The target was the UPF0250 protein DKW60_18310 from Pseudomonadota, or possibly one domain of it. The binding site spread across several strands, their adjoining loops and one side of a helix.

Target sequence: MSEEQESLIDFPCDFMIKAMGKTDSDFHQNVVEIGHRHDPKFDVTRIVARESKNGTYTSLSVTVYAESKPHLDKIYQDLFDNEHVLWAL

Starting minibinder, 71 residues: QRERERRAYEREALRLLRRMRAQHRFIRSIREMVEIWDEFGNPKDFSEVFSPEDARLMRLLVDYYKRYLAQ

Computed backbone of the complex, before any changes:
Amino acid sequence: MSEEQESLIDFPCDFMIKAMGKTDSDFHQNVVEIGHRHDPKFDVTRIVARESKNGTYTSLSVTVYAESKPHLDKIYQDLFDNEHVLWAL
Amino acid sequence: QRERERRAYEREALRLLRRMRAQHRFIRSIREMVEIWDEFGNPKDFSEVFSPEDARLMRLLVDYYKRYLAQ
């Protein structure tokens, strides 16, 4: 019971990943490409962008249709493998 | 001495980072994360973007870096 919420995601589902990168980089484009690679429903409406106050950094809230834990794990791995993704939470 | 305090912060930060990695989430660089945290600046924006757990982790890491690593 105490571990239910973190370990019991009901797949399939729309899952929000919060990624961060530099505004003046390929970050946004790379995240879009990763989304398309893993989610056939992915389009630009699934990304909400917010810039930092000086515009140095961009936060992307990315909603992906995740079919399973291994599917979601692959998405996170592609984000980690991309040097422009500074975090993915 | 500050060494005992530093070890306590470090243990908590490492515990939270390990939990985050077990969930495949990551922060690539704590130094860069602190720069990002400062530049977003608005605690309300962070609570709307991050879960309460994530916001707590980020604050802990920022405090740890500023107290012990950025000297």
């Amino acid at each position: 019971m105490s571990e239910e919420q973190e370990s019991l995601i009901d797949f399939p589902c729309d899952f929000m990943i919060k990624a961060m990168g530099k505004t003046d980089s390929d970050f946004h484009q790379n995240v879009v490409e990763i989304g398309h690679r893993h989610d056939p429903k992915f389009d630009v409406t699934r990304i909400v962008a917010r810039e930092s106050k000086n515009g140095t950094y961009t936060s992307l809230s990315v909603t992906v249709y995740a079919e399973s834990k291994p599917h979601l794990d692959k998405i996170y791995q592609d984000l980690f493998d991309n040097e422009h993704v500074l975090w993915a939470l | 001495q500050r060494e005992r305090e530093r070890r306590a912060y470090e243990r908590e930060a490492l515990r939270l980072l390990r939990r985050m990695r077990a969930q495949h989430r990551f922060i690539r660089s704590i130094r860069e994360m602190v720069e990002i945290w400062d530049e977003f600046g608005n605690p309300k924006d962070f609570s709307e973007v991050f879960s309460p757990e994530d916001a707590r982790l980020m604050r802990l890491l920022v405090d740890y870096y500023k107290r012990y690593l950025a000297q």

All structures and binding outcomes here were computed, and none was measured. Each round mutated the current lead, the best design up to that point.

## Round 1: I27V and V49I

For I27V with V49I, predicted binding was lower, and the starting design stayed. Binder loop residue 27 still lay against target Trp87. In helix 3, residue 49 traded a backbone hydrogen bond to target Lys18 for packing against target Lys18 and Leu89. Elsewhere, binder Arg25 lost target Tyr76 and binder Met58 lost target Leu89, which may have outweighed the new packing.

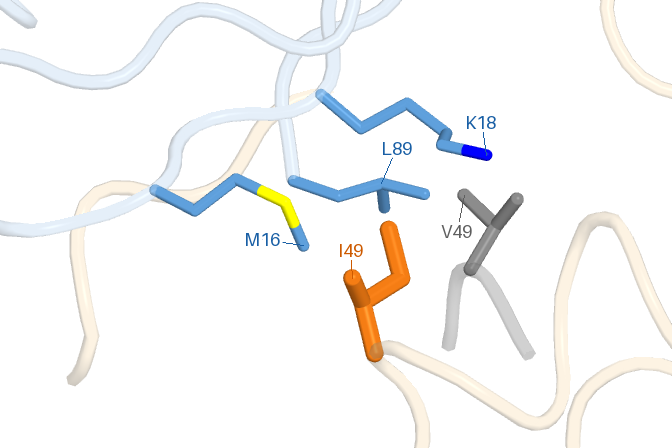
V49I near target Met16, Lys18 and Leu89 (blue), with the old side chain (gray) overlaid on the pose of the new one (orange). Dashes in these pictures mark polar contacts in a single prediction; some don't hold up in repeat predictions, and the text doesn't count them.

## Round 2: H24M, E39F and E48Q

This variant was likely to bind far less avidly than the current lead, and it could not be placed reliably on the target. Binder loop residue His24 had rested on target Asp73 and Tyr76, while Glu48 in helix 3 had only grazed target Arg50. Glu39 in helix 2 had hydrogen-bonded to target Ser52 and Thr56. A phenyl ring cannot make such bonds, so E39F was a plausible but unproven cause.

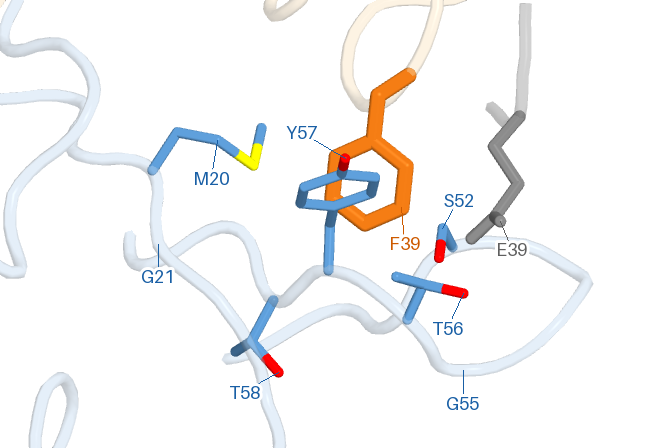
E39F laid onto the earlier pose, near target Ser52, Thr56 and Tyr57.

## Round 3: H24G, I36T and V49I

With H24G, I36T and V49I in place, the binder was predicted to bind better, and all three were carried forward. In helix 2, Thr36 kept isoleucine's contacts with target Met20 and Tyr57 but now hydrogen-bonded to target Trp87. Threonine offers both a methyl and a hydroxyl, which may suit a site beside an indole NH. Binder Gly24 gave up most of histidine's contacts, and Ile49 leaned on target Lys18. No single mutation could be credited.

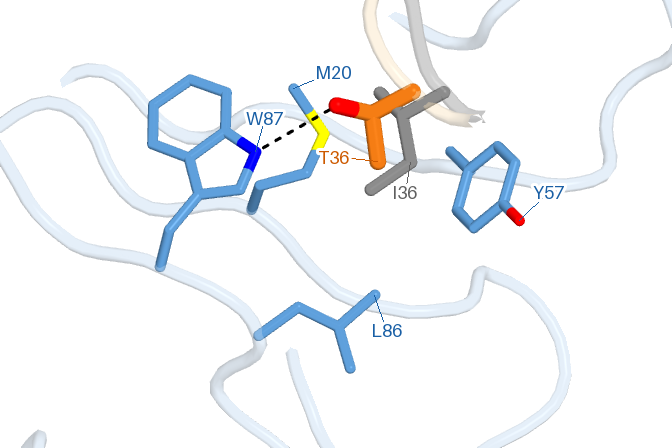
I36T among target Met20, Tyr57, Leu86 and Trp87.

## Round 4: Q23F, F26M and R28D

The binder bearing these mutations was expected to stick far worse than the current lead, and no dependable complex emerged. Gln23 in helix 1 had been marginal, but the following loop had been closely engaged. Its Phe26 had nestled among target Leu79, Phe80, Val85, Trp87 and Ala88, and its Arg28 had hydrogen-bonded to the target backbone at Phe80, Asn82 and Val85. Methionine lacks the ring, and aspartate cannot donate to backbone carbonyls, so either could have loosened the loop.

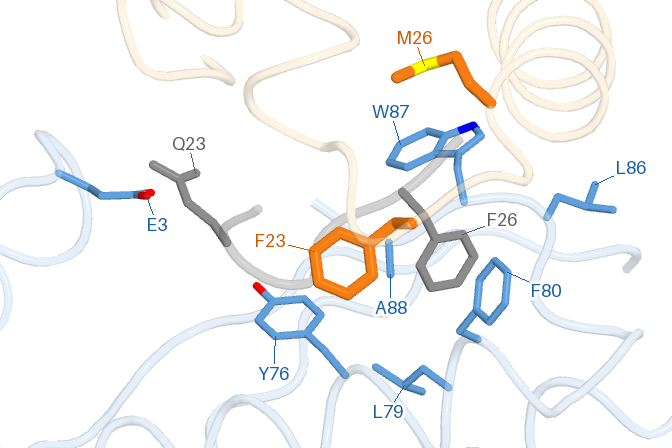
F26M and Q23F laid onto the earlier pose, near target Tyr76, Leu79, Phe80 and Trp87.

## Round 5: D45L and E48L

Per the model, D45L with E48L probably left recognition of the target intact, and the current lead was unchanged. Both positions lay in binder helix 3. Leu45 gave up aspartate's salt bridge to target Arg50, while residue 48 had no lasting contact before or after. That bridge therefore seemed dispensable in this design.

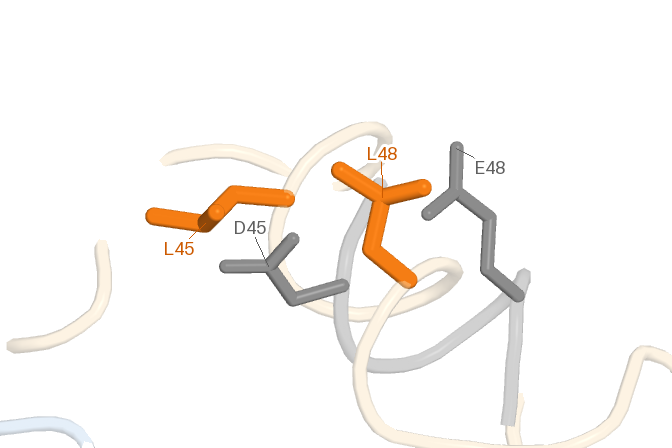
E48L and D45L, with the old binder overlaid on the new pose and no target residue close enough to draw.

## Round 6: L14R and F46K

The variant's predicted affinity increased, and it became the current lead. Neither position 14 in helix 1 nor position 46 in helix 3 made steady contact with the target, before or after. Binder Ile49 shifted its packing from target Lys18 to Ser59, but the contacts did not explain the gain.

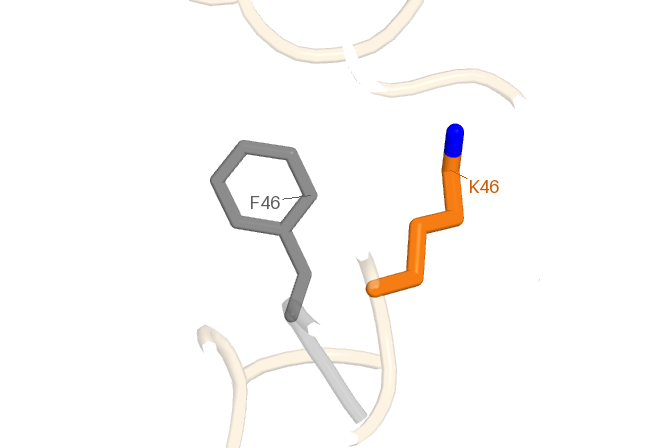
F46K, with the old binder overlaid on the new pose and no target residue within drawing range.

## Round 7: M20L and G41P

For M20L with G41P, computed binding was higher, and both were kept. In binder helix 1, Leu20 settled against target Leu89, which methionine had only brushed. Pro41, in the loop after helix 2, made a new contact with target Lys53, and binder Arg28 gained packing against target Phe80 and Leu86. A closer hydrophobic fit and a stiffer loop may both have contributed.

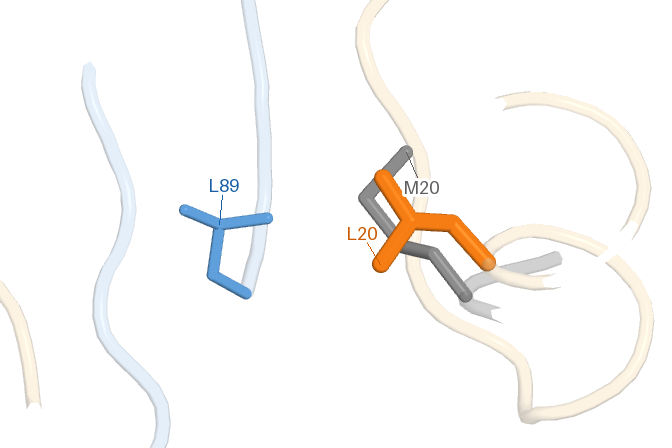
M20L beside target Leu89.

## Round 8: R21M and I49Y

The R21M and I49Y variant was predicted to bind much less avidly than the current lead. Arg21 in helix 1 had hydrogen-bonded to target Gln77 and lain against target Phe80, whereas methionine did neither. Binder Tyr49 added a hydrogen bond to the backbone of target Ala19 and packing against target Lys18, but left target Arg50. Its new contacts evidently did not offset the loss of the arginine, the bulk of its own ring, or both.

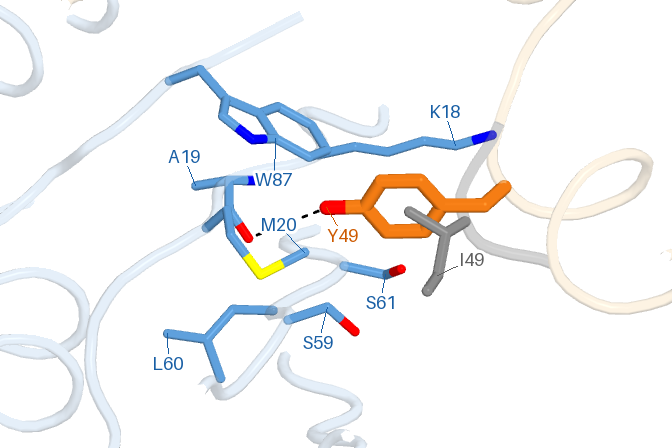
I49Y near target Lys18, Ala19, Ser59 and Trp87.

## Round 9: R19H, E35H and F40P

With these three in place, the binder plausibly bound far worse, according to the model. Position 19 in helix 1 stayed off the interface, and His35 in helix 2 lost glutamate's hydrogen bond to target Tyr57. Binder loop residue Phe40 had covered target Met20, Arg50, Glu51, Ser52 and Ser59, and proline held none of them. Uncovering that strand surface was probably costly.

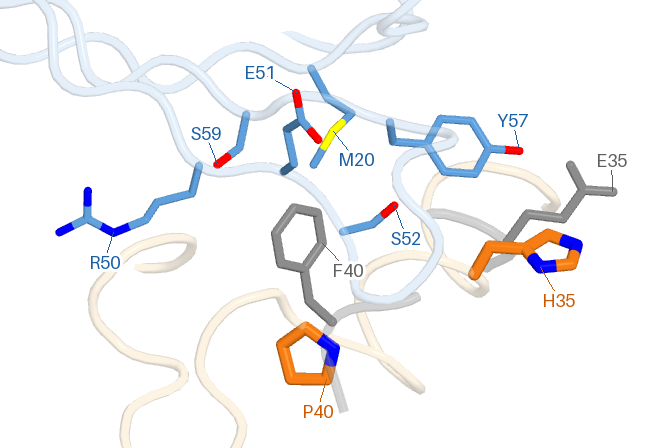
F40P and E35H near target Met20, Arg50, Ser52, Tyr57 and Ser59.

## Round 10: E48K and I49V

The binder bearing E48K and I49V was modelled as sticking far worse than the current lead. By now, binder Glu48 formed a salt bridge with target Arg50, and lysine, carrying the same charge as arginine, lost it. Binder Ile49 had touched target Arg50, Ser59 and Trp87, with a backbone hydrogen bond to target Lys18. The shorter valine merely skimmed Lys18, so both mutations seemed to loosen helix 3 from the target.

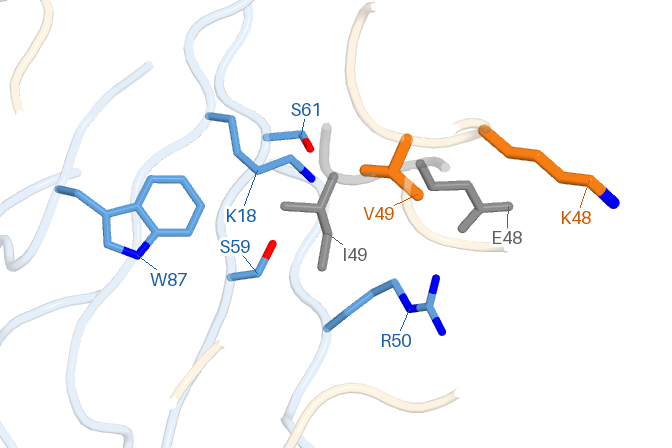
I49V and E48K near target Lys18, Arg50, Ser59 and Trp87.

## Round 11: R19G, T36F and F50M

Per the model, this trio probably impaired recognition severely. Binder position 19 again had no steady partner. Phe36 reached target Ser59 but gave up the hydrogen bond to target Trp87, and neighbouring binder Phe40 lost target Met20, suggesting crowding. In the loop after helix 3, Met50 let go of target Trp87 and Leu89. A new salt bridge from binder Glu32 to target Lys22 did not rescue the design.

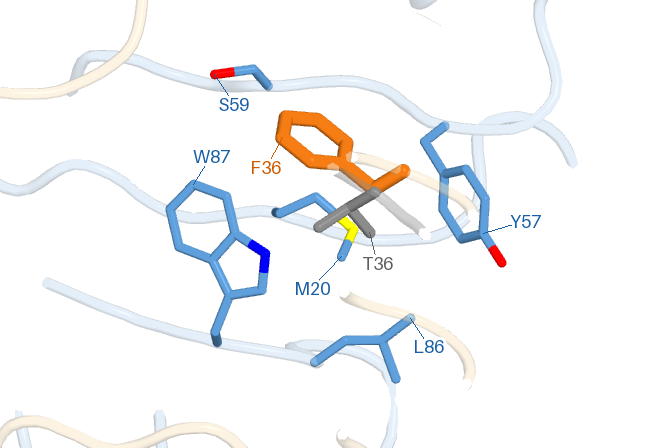
T36F among target Met20, Tyr57, Ser59 and Trp87.

## Round 12: F40N and E48Q

This variant's computed affinity decreased sharply. The binder's small, polar Asn40 scarcely reached target Met20 and Ser59, on the surface that phenylalanine had covered, and neutral Gln48 lost the salt bridge to target Arg50. Binder Asp45 found a new bridge to target Lys18, apparently too little in exchange. As in round 9, the result suggested a need for the ring at position 40 without isolating it.

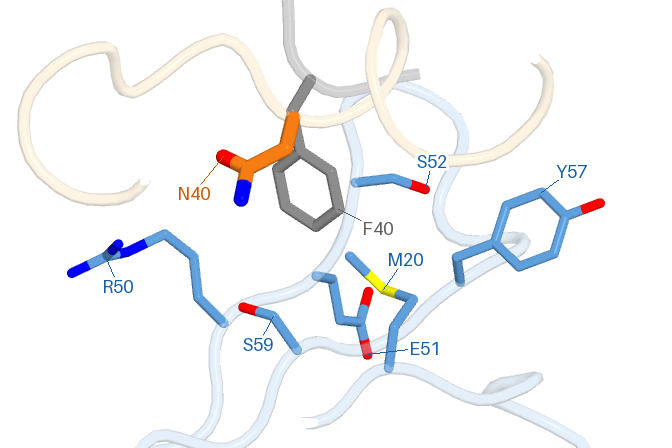
F40N near target Met20, Arg50, Glu51, Ser52 and Ser59.

## Round 13: A22I and F26W

For A22I with F26W, predicted binding was lower than for the current lead. Ile22 in helix 1 made only glancing contact with target Lys69. Binder Trp26 kept phenylalanine's partners, adding target Leu86 and a hydrogen bond to the backbone of target Tyr76. However, binder Arg21 lost target Gln77 and Phe80, and binder Arg28 lost its packing against Leu86. The larger ring may have fitted at its neighbours' expense.

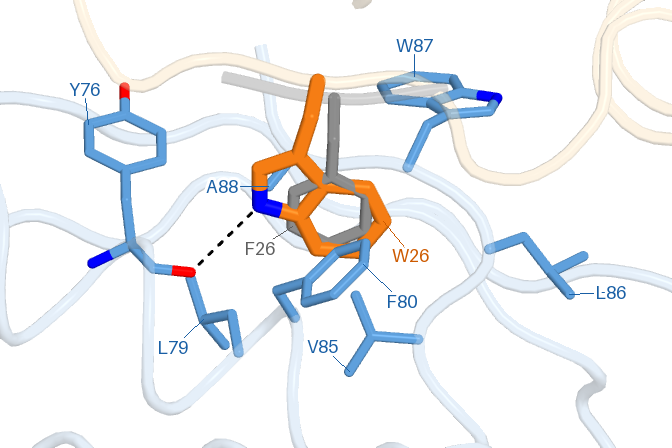
F26W among target Tyr76, Leu79, Phe80, Leu86 and Trp87.

## Round 14: F26A and E48H

The F26A and E48H variant was expected to bind far less avidly than the current lead, and its position on the target was uncertain. At binder position 26, alanine's methyl would leave the hydrophobic pocket around target Leu79 and Phe80 largely empty. At position 48, a mostly neutral histidine would be a poor substitute in the salt bridge to target Arg50. Either loss could have contributed.

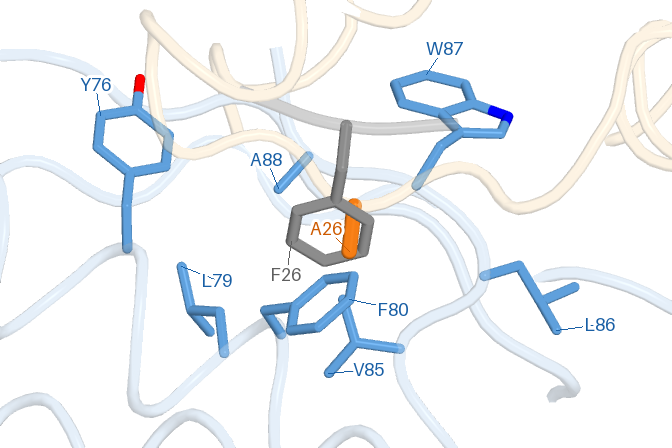
F26A laid onto the earlier pose, near target Leu79, Phe80, Val85 and Trp87.

## Round 15: I27V and M33A

With I27V and M33A in place, the modelled binder bound better and became the current lead. Its Val27 kept target Trp87 but lost target Leu89, as did its Met58 lose Leu89, and Ala33 in helix 2 hardly reached Trp87, where methionine had rested. Contacts were only lost, so they did not explain the gain. I27V had also been part of the setback in round 1, a reminder that a combination's outcome cannot be assigned to each member.

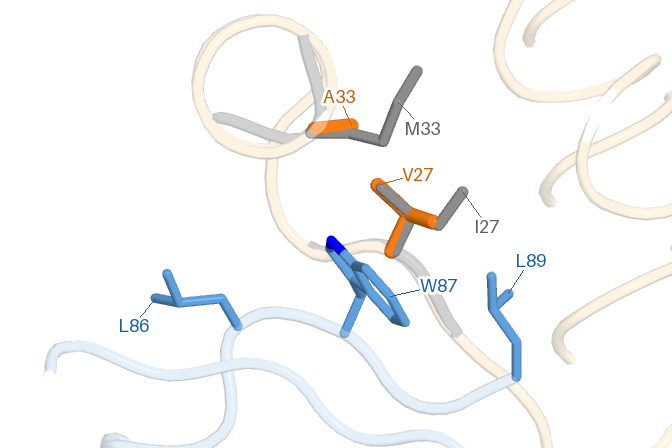
I27V and M33A beside target Leu86, Trp87 and Leu89.

## Round 16: T36F, E39R and F50Y

The binder bearing this set was predicted to stick far worse than the current lead, with no trustworthy bound arrangement. Binder Thr36 had hydrogen-bonded to target Trp87, and Glu39 to target Ser52 and Asn54, while Phe50 had lain against target Trp87 and Leu89. The mutations respectively swapped a hydroxyl for bulk, reversed a charge and added a hydroxyl at a hydrophobic contact. Any of these might have spoiled the fit.

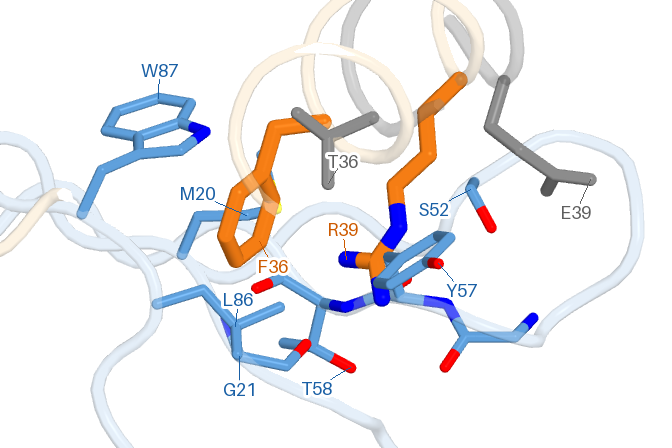
E39R and T36F laid onto the earlier pose, near target Met20, Ser52, Tyr57 and Trp87.

## Round 17: P41L and F50L

Per the model, P41L with F50L probably impaired recognition greatly. The binder shifted on the target, with Leu41 meeting target Lys18 instead of Lys53 and Leu50 leaving target Trp87 and Leu89. Binder Glu39 also lost its hydrogen bonds to target Ser52 and Lys53. Proline's rigidity, phenylalanine's broad ring or both may have held the earlier alignment.

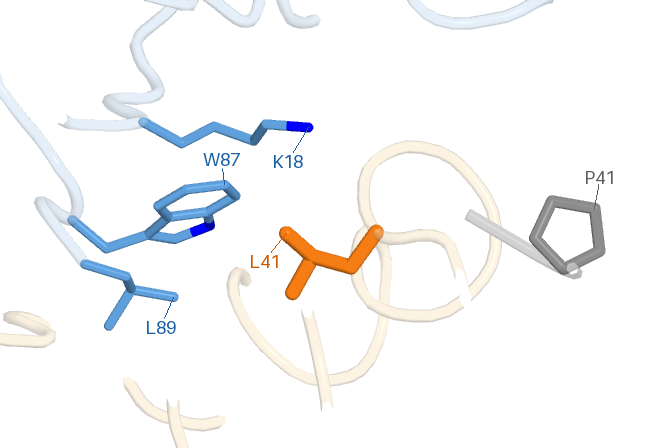
P41L near target Lys18, Trp87 and Leu89, with the old binder overlaid on the new pose.

## The resulting design

The best design came from round 15 and carried L14R, M20L, H24G, I27V, M33A, I36T, G41P, F46K and V49I. It was predicted to bind far better than the start, through a confidently modelled interface.

Final sequence: QRERERRAYEREARRLLRRLRAQGRFVRSIREAVETWDEFPNPKDKSEIFSPEDARLMRLLVDYYKRYLAQ

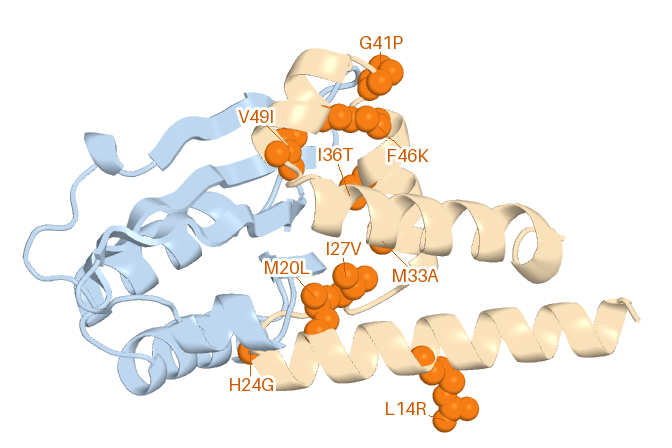
The whole final complex, with the target pale blue, the binder pale orange and side chains that differ from the start as orange spheres.

Because mutations always came in groups, the preferences at each position remained inferences. The predictions favored a binder loop that paired its backbone with target Leu86 and Ala88. In it, Phe26 filled the hydrophobic pocket and Arg28 donated hydrogen bonds to the target backbone, while nearby binder Arg21 reached target Gln77. Around target Trp87 and Leu89, they favored nonpolar binder side chains: Leu20, Val27, Ile49 and Phe50.

Across the neighbouring strands and loop, the favored binder had a small, hydroxyl-bearing Thr36 for target Trp87, Glu35 for target Tyr57, and Glu39 for target Ser52 and Asn54. Its aromatic Phe40 covered target Met20, its Pro41 met target Lys53, and its acidic Glu48 paired with target Arg50.

The predictions disfavored combinations that replaced the binder's phenylalanines at 26, 40 or 50, removed its Arg21, Arg28 or Glu39, put a bulky ring at 36, or took away Glu48 once it had formed its salt bridge.